# Changing a nanobody against a Fusobacterium excisionase family protein

The target is an excisionase family DNA binding domain-containing protein from Fusobacterium, or possibly one domain of it. The site combines helical surface with loops and is rich in lysine.

Target sequence: MLEKYPDILKVPEISQILRIGIQKVYKLLKSGEIKNKKIGNLYFISKEDLIKYIRGNKTKNSSSLSIKEKRDESKI

Starting nanobody (VHH): EVQLVESGGGLVQAGGSLRLFCAASGFDADIYDMAWLRQAPGKRREWVALIDFLDDTEYADSVKDRFTISRDNAKNTVSLQMNSLKPEDTAIYFCARLRKGRIDLWGQGTQVTVSS

Predicted structure:
Amino acid sequence: MLEKYPDILKVPEISQILRIGIQKVYKLLKSGEIKNKKIGNLYFISKEDLIKYIRGNKTKNSSSLSIKEKRDESKI
Amino acid sequence: EVQLVESGGGLVQAGGSLRLFCAASGFDADIYDMAWLRQAPGKRREWVALIDFLDDTEYADSVKDRFTISRDNAKNTVSLQMNSLKPEDTAIYFCARLRKGRIDLWGQGTQVTVSS
Repeated sequence: MLEKYPDILKVPEISQILRIGIQKVYKLLKSGEIKNKKIGNLYFISKEDLIKYIRGNKTKNSSSLSIKEKRDESKI
Repeated sequence: EVQLVESGGGLVQAGGSLRLFCAASGFDADIYDMAWLRQAPGKRREWVALIDFLDDTEYADSVKDRFTISRDNAKNTVSLQMNSLKPEDTAIYFCARLRKGRIDLWGQGTQVTVSS
């Protein structure tokens, strides 16, 4: 998967891989939704961390939309 | 502070239309999958509509072809257009944010009442 990309990715490559605009990539990186390192103004993303984001961000299963009581007033 | 605030609910006659709005604060909604759910009195909360971060949509069978989920990224909002409303659509409607395939943020809800 992603064999034609280097092991360390930059913003334009993320934009191309996810098929989203550059501004949305910056939003994903700044929010921490995709694990990254920022050195100065530059973002560096491992291919492994991008793959983890893609796999963890799947919402195709309608049963996963069923709410489970997550916030419980009786618990810490 | 992150929050979701629903609005646009009210009383409407059967066959009518209503548009709900969900305003996101403290985060950019366009990087998340967003959903509408609803809860009728005495019933469990149920899934209504989903819009993913690529703007692909999914709907519960009971509302398919009558409801449309959309987003307005300039206003940081998600909307639910509800047409051909039925009394069975009466519920509190909740906007939700999904992370990693699970709901992690809810609004307080907006009441929709459809009279016959």

Initially, the binder's CDR1 lies against the target helix carrying Lys24, Lys27 and Leu28. CDR1 and CDR3 both reach target Glu33, and further contacts extend to target Thr59, Leu65 and Ile67.

All structures and binding outcomes here are computed, and none comes from an experiment. Each step is compared with the baseline, the best design up to that point.

## 1. Y32N

Y32N lowers predicted affinity. In CDR1, Tyr32 rests against target Glu33 and hydrogen bonds to it. Asparagine can also donate a hydrogen bond, but probably lacks the reach and surface to replace the ring. The variant has no reliable placement on the target.

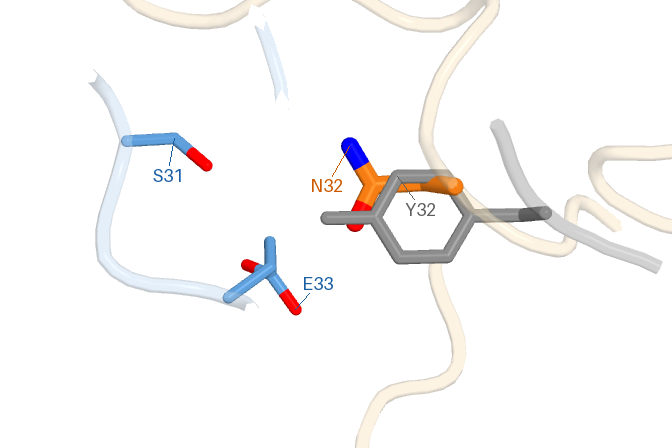
Y32N, with the old side chain in gray, the new one in orange, and target Ser31 and Glu33 in blue. In every panel, a dashed line is a polar contact in that particular model; the description keeps to bonds found in a majority of the models.

## 2. I31D+F53Q+R99N

With I31D+F53Q+R99N, predicted affinity is lower. Binder Ile31 sits against target Lys24, Lys27 and Leu28, the backbone of binder Phe53 bonds to Lys24, and binder Arg99 forms a salt bridge with target Glu33. Removing two hydrophobic groups and a charge could hurt in several ways, and the resulting pose is uncertain.

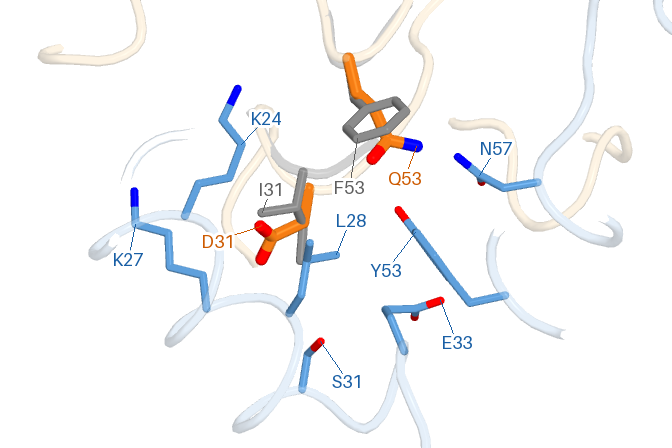
F53Q and I31D laid onto the earlier pose, near target Lys24, Lys27, Leu28 and Tyr53.

## 3. Y32P

Y32P gives lower predicted affinity, with no dependable pose. Proline cannot reproduce the tyrosine's hydrogen bond to target Glu33, and it restricts the CDR1 backbone. Together with step 1, this suggests that the tyrosine side chain itself matters.

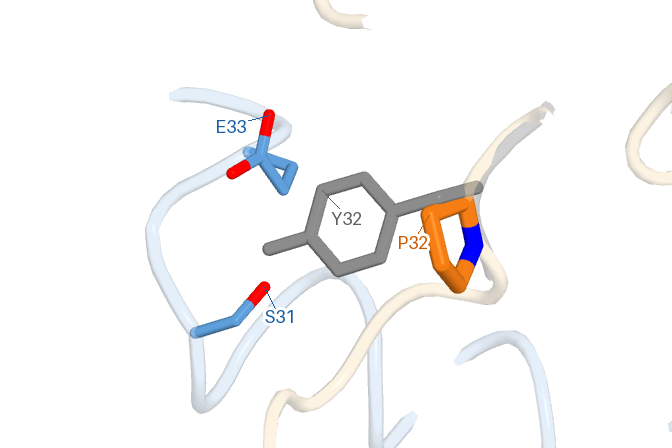
Y32P superimposed on the earlier pose, beside target Ser31 and Glu33.

## 4. E58D

Predicted affinity is about the same after E58D. Neither acid makes a lasting target contact from this CDR2 position, so shortening the side chain seems to cost little. The pose shifts, and the starting design remains the baseline.

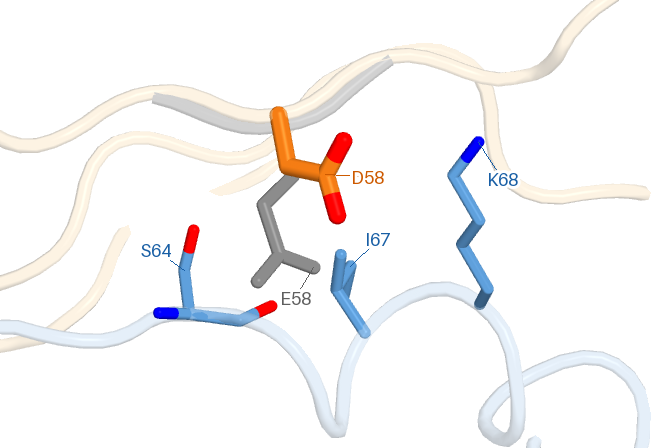
E58D with the old binder laid onto the new pose, showing target Ser64, Ile67 and Lys68.

## 5. D30F+D33N+L54R

D30F+D33N+L54R leaves predicted affinity essentially unchanged and is not kept. Binder Phe30 lies against target Lys24 and Lys27, while binder Asp28 takes over the Lys27 salt bridge. Binder position 33 switches its hydrogen bond from target Thr59 to the Asn57 backbone. In CDR2, Arg54 meets target Ile20 but approaches the similarly charged Arg19. Gains and losses may cancel in the shifted pose.

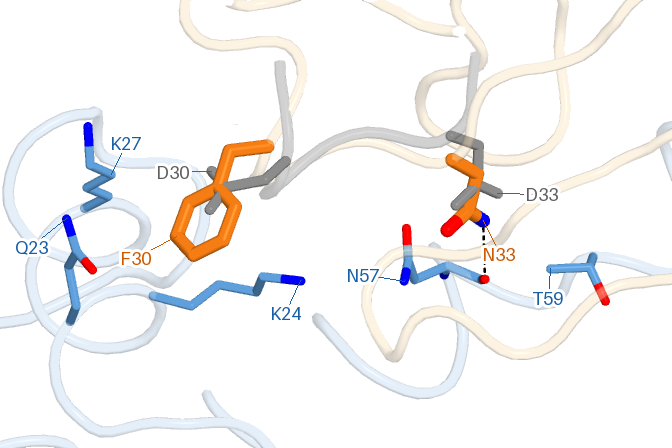
D30F and D33N with target Lys24, Lys27, Asn57 and Thr59.

## 6. D33E

D33E makes little difference to predicted affinity, and the baseline stays. The longer CDR1 acid loses the hydrogen bond to target Thr59, and binder Arg99 loses its packing against target Glu33 as the pose moves. That Thr59 bond appears dispensable.

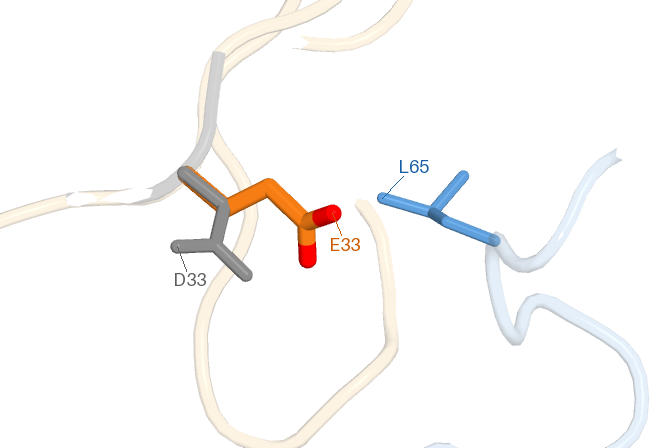
D33E and target Leu65, with the old binder laid onto the new pose.

## 7. F53Y+I103D

Predicted affinity is lower for F53Y+I103D. Binder Phe53 bonds to target Lys24 through its backbone, which tyrosine could also do, and Ile103 in CDR3 only grazes target Leu65 and Lys70. Both changes add polarity, but without a trustworthy pose the contacts do not explain the loss.

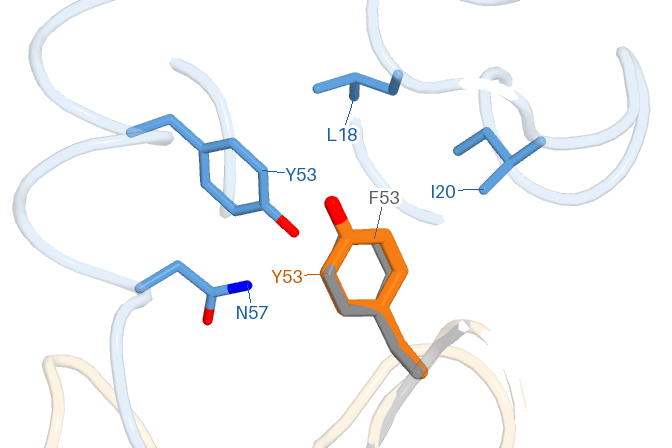
F53Y among target Leu18, Ile20, Tyr53 and Asn57.

## 8. D28N+D30E+D33R

D28N+D30E+D33R comes out lower in predicted affinity. In the baseline CDR1, Asp28 touches target Lys27, Asp30 pairs with its charge, and Asp33 bonds to target Thr59. Removing two negative charges and adding a positive one plausibly suits this lysine-rich surface poorly, although no clear pose emerges to confirm it.

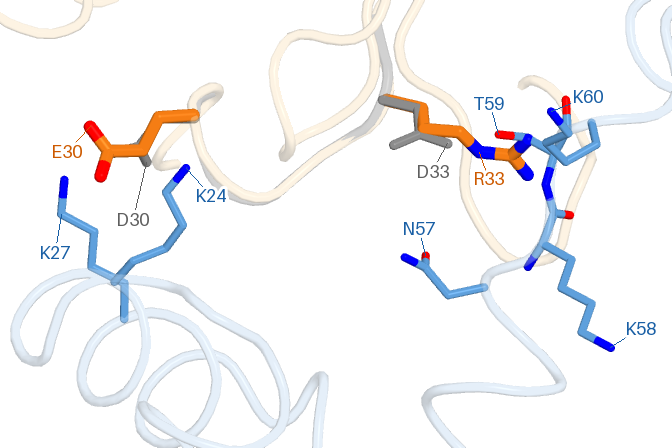
D33R and D30E laid onto the earlier pose, near target Lys24, Lys27, Lys58 and Thr59.

## 9. D33N+E58F

Predicted affinity is much higher with D33N+E58F, which becomes the baseline. Binder Asn33 bonds to the target Asn57 backbone instead of Thr59. Where binder Glu58 had no stable partner, Phe58 lays its ring along target Thr59, Asn61 and Ser62.

The pose shifts, giving binder Asp52 a salt bridge to target Lys58 and bringing binder Phe53 against target Tyr53, while binder Asp30 and Arg99 lose some packing. Closer CDR2 engagement may explain the gain, but neither change can be credited alone.

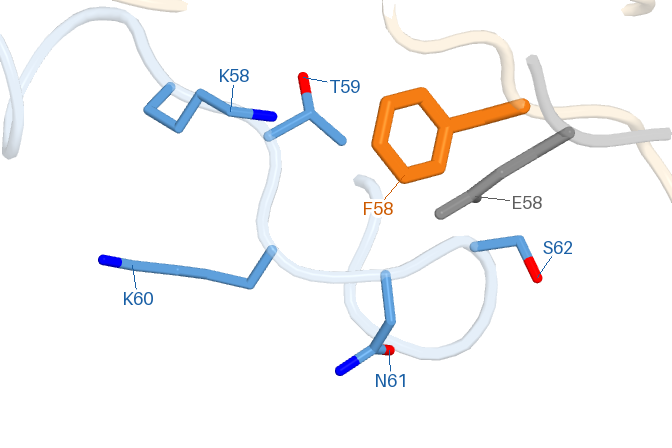
E58F beside the target loop from Lys58 to Ser62.

## 10. L50Y+F58W

L50Y+F58W sends predicted affinity far lower. Binder Tyr50 retains the leucine's contacts with target Thr59 and Leu65, but binder Trp58 has no steady hold on the loop. The pose moves, and binder Asp52 and Phe53 lose target Lys58. The larger rings may not fit the previous arrangement, and a new backbone bond between binder Gly101 and target Gly56 does not compensate.

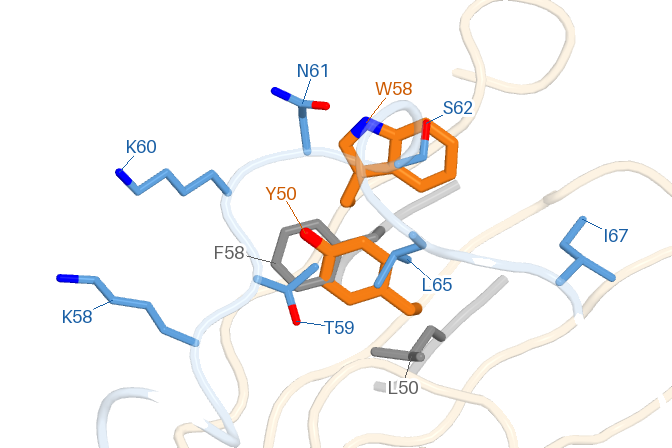
L50Y and F58W with target Lys58, Thr59, Asn61 and Leu65.

## 11. D30Y

With D30Y alone, predicted affinity is much lower. Binder Tyr30 keeps the backbone bond to target Lys24 and leans against it, but cannot form the Lys27 salt bridge. Binder Asp28 picks that up, while binder Tyr32 loses its hydrogen bond to target Glu33. Since step 5 tolerates Phe30 in another context, these knock-on effects may matter as much as charge.

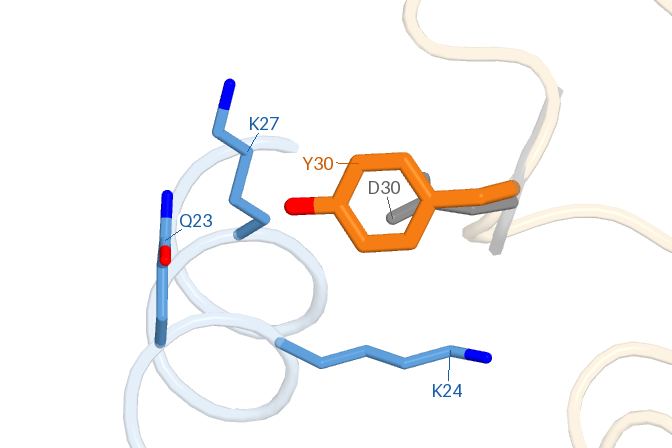
D30Y next to target Gln23, Lys24 and Lys27.

## 12. D52L+L54F

D52L+L54F lowers predicted affinity sharply. Both original CDR2 residues lie against target Lys58, with Asp52 also pairing with its charge. Leucine cannot make that salt bridge, and phenylalanine adds bulk nearby. Either could explain why the variant finds no convincing pose.

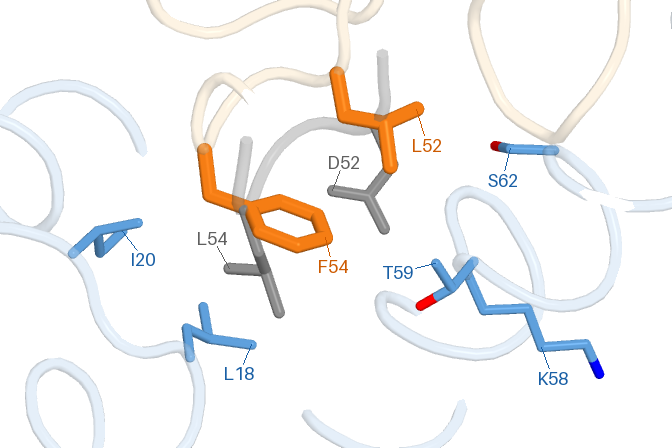
D52L and L54F near target Leu18, Ile20, Lys58 and Thr59.

## 13. D28T+L54E+F58Q

Predicted affinity is far lower after D28T+L54E+F58Q. Binder Asp28 normally touches target Lys27, while binder Leu54 and Phe58 cover target Lys58, Thr59, Asn61 and Ser62. Polar replacements in CDR2 may weaken that packing, though the new arrangement is unresolved.

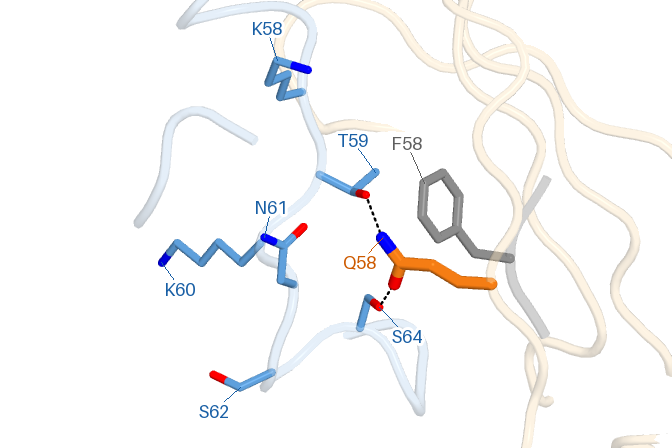
F58Q with target Lys58, Thr59, Asn61 and Ser62.

## 14. L54E+F58Q

L54E+F58Q also gives much lower predicted affinity and an uncertain pose. D28T is therefore unnecessary for the previous loss: replacing the two hydrophobic CDR2 residues facing the target loop is enough. Their individual shares remain unknown.

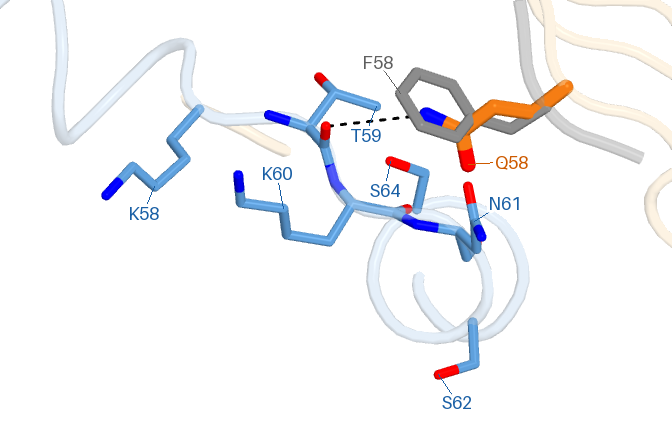
F58Q alongside target Lys58 through Ser62, and Ser64.

## 15. L50M+F53V+Y59L

For L50M+F53V+Y59L, predicted affinity is lower. Binder Met50 only brushes target Ser62 and Leu65. Binder Val53 contacts target Tyr53 and Ile54, giving up Lys24, Asn57 and Lys58. Binder Leu59 gains a backbone bond to target Ser66 and contact with Lys68. These CDR2 changes produce a different pose, whose new contacts apparently do not repay those lost.

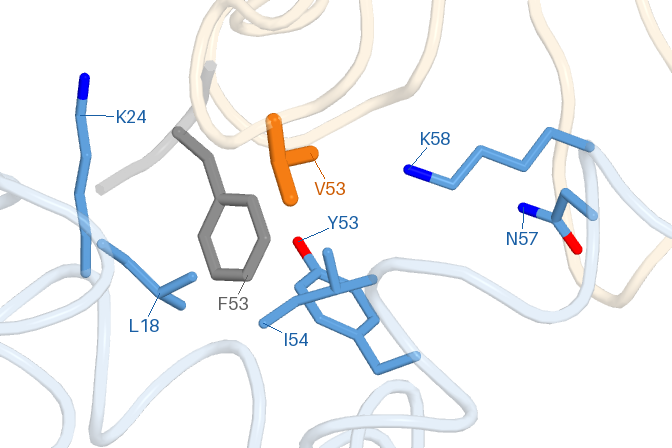
F53V with target Lys24, Tyr53, Ile54, Asn57 and Lys58.

## 16. Y32N+N33S+D104R

Y32N+N33S+D104R results in lower predicted affinity. In CDR1, Asn32 loses target Glu33, and Ser33 gives up the hydrogen bond to target Asn57. CDR3 position 104 has no regular partner before or after, although nearby binder Ile103 and Trp106 lose contacts with target Lys68 and Glu69. Step 1 makes Y32N a likely contributor.

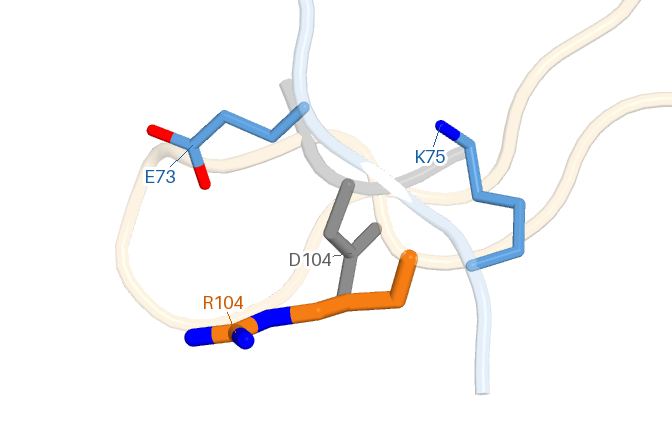
D104R with target Glu73 and Lys75.

## 17. L54V+Y59F+G101E

Predicted affinity holds about level with L54V+Y59F+G101E, which is not carried forward. Binder Val54 keeps target Lys58 and adds Ile20, suggesting that a smaller hydrophobic residue is acceptable. Binder Phe59 bonds through its backbone to target Ser62, while Glu101 in CDR3 only skims the surface. Binder Phe58 and Trp106 lose some packing, perhaps offsetting the gains.

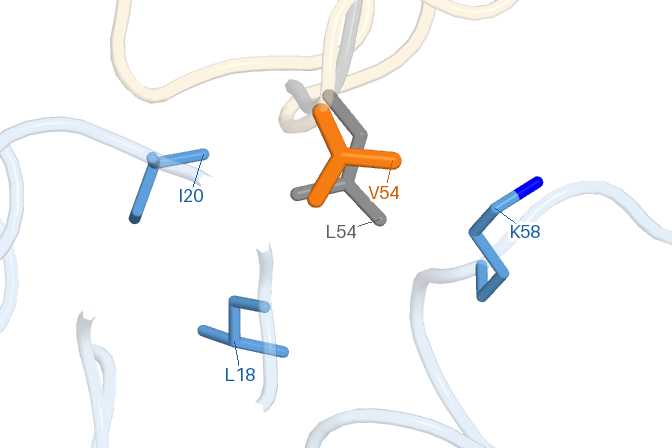
L54V beside target Leu18, Ile20 and Lys58.

## 18. K100W

K100W gives higher predicted affinity and joins the baseline. This CDR3 position keeps its backbone hydrogen bond to target Asn57, and the indole now spreads over target Lys52, Tyr53, Gly56 and Asn57. The added helical packing is the likely reason, and removing a positive charge near a basic surface may also help.

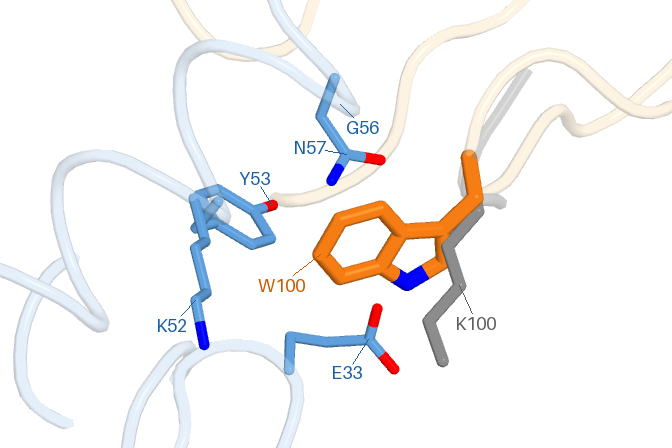
K100W with target Lys52, Tyr53, Gly56 and Asn57.

## 19. N33G+D56G+F58E

With N33G+D56G+F58E, predicted affinity is higher, and all three changes are kept. Binder Gly33 loses the bond to target Asn57, and binder Gly56 loses a salt bridge to target Lys58. Binder Glu58 preserves the ring's contacts with target Thr59 and Asn61 and adds a hydrogen bond to the Asn61 backbone.

Meanwhile, binder Asp52 exchanges its salt bridge for packing and hydrogen bonding at target Thr59, and binder Phe53 reaches target Leu28. The glycines may let the loops settle more closely, but the separate contributions are not isolated.

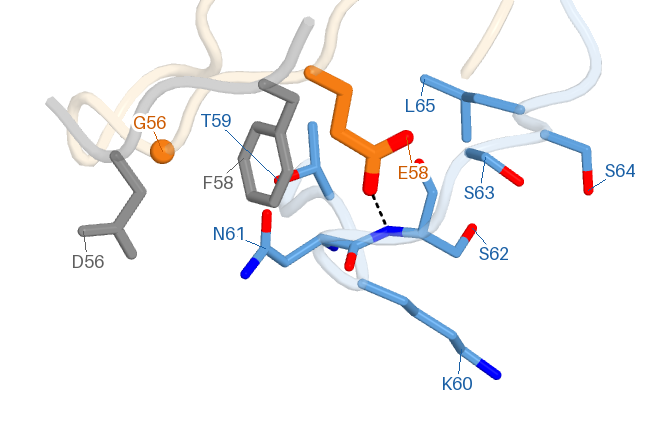
F58E and D56G along the target loop from Thr59 to Leu65.

## The resulting design and what the target wants

The best design is that of step 19, with much higher predicted affinity than the start and a confidently modelled interface. Its net changes are D33G+D56G+K100W, since position 58 has returned to glutamate.

Final sequence: EVQLVESGGGLVQAGGSLRLFCAASGFDADIYGMAWLRQAPGKRREWVALIDFLDGTEYADSVKDRFTISRDNAKNTVSLQMNSLKPEDTAIYFCARLRWGRIDLWGQGTQVTVSS

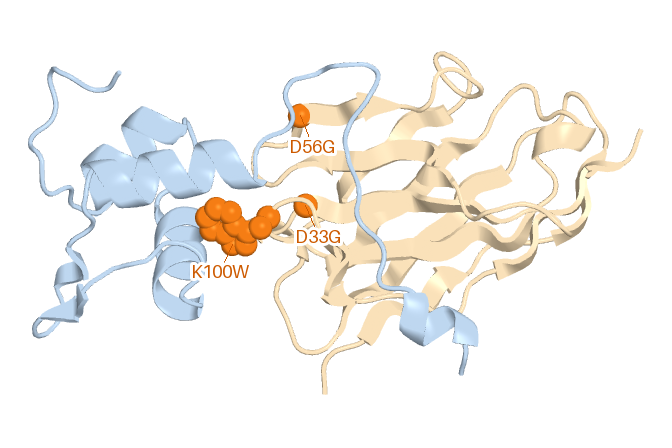
The final complex, with the target pale blue, the binder pale orange and side chains that differ from the start as orange spheres.

Against target Lys24, Lys27 and Leu28, the predictions favor an acidic CDR1 with a hydrophobic contact, supplied by Asp28, Asp30 and Ile31. Target Glu33 is served by binder Tyr32 and the positive Arg99. A large aromatic at binder position 100, covering target Lys52, Tyr53 and Gly56, is the only gain traced to a single change.

In CDR2, the predictions favor hydrophobic side chains at 50, 53 and 54, with Asp52 engaging target Lys58 and Thr59. Binder position 58 depends on context: phenylalanine and glutamate can each lie along target Thr59 and Asn61, yet glutamate makes no steady contact in the starting design. Binder positions 33 and 56 can be glycine in the final combination.

The predictions argue against asparagine or proline at binder position 32, tyrosine at 30, and combinations that make CDR1 more positive, enlarge both 50 and 58, or make both 54 and 58 polar. They favor a fit across the helices and the loop together, even at the cost of an individual salt bridge.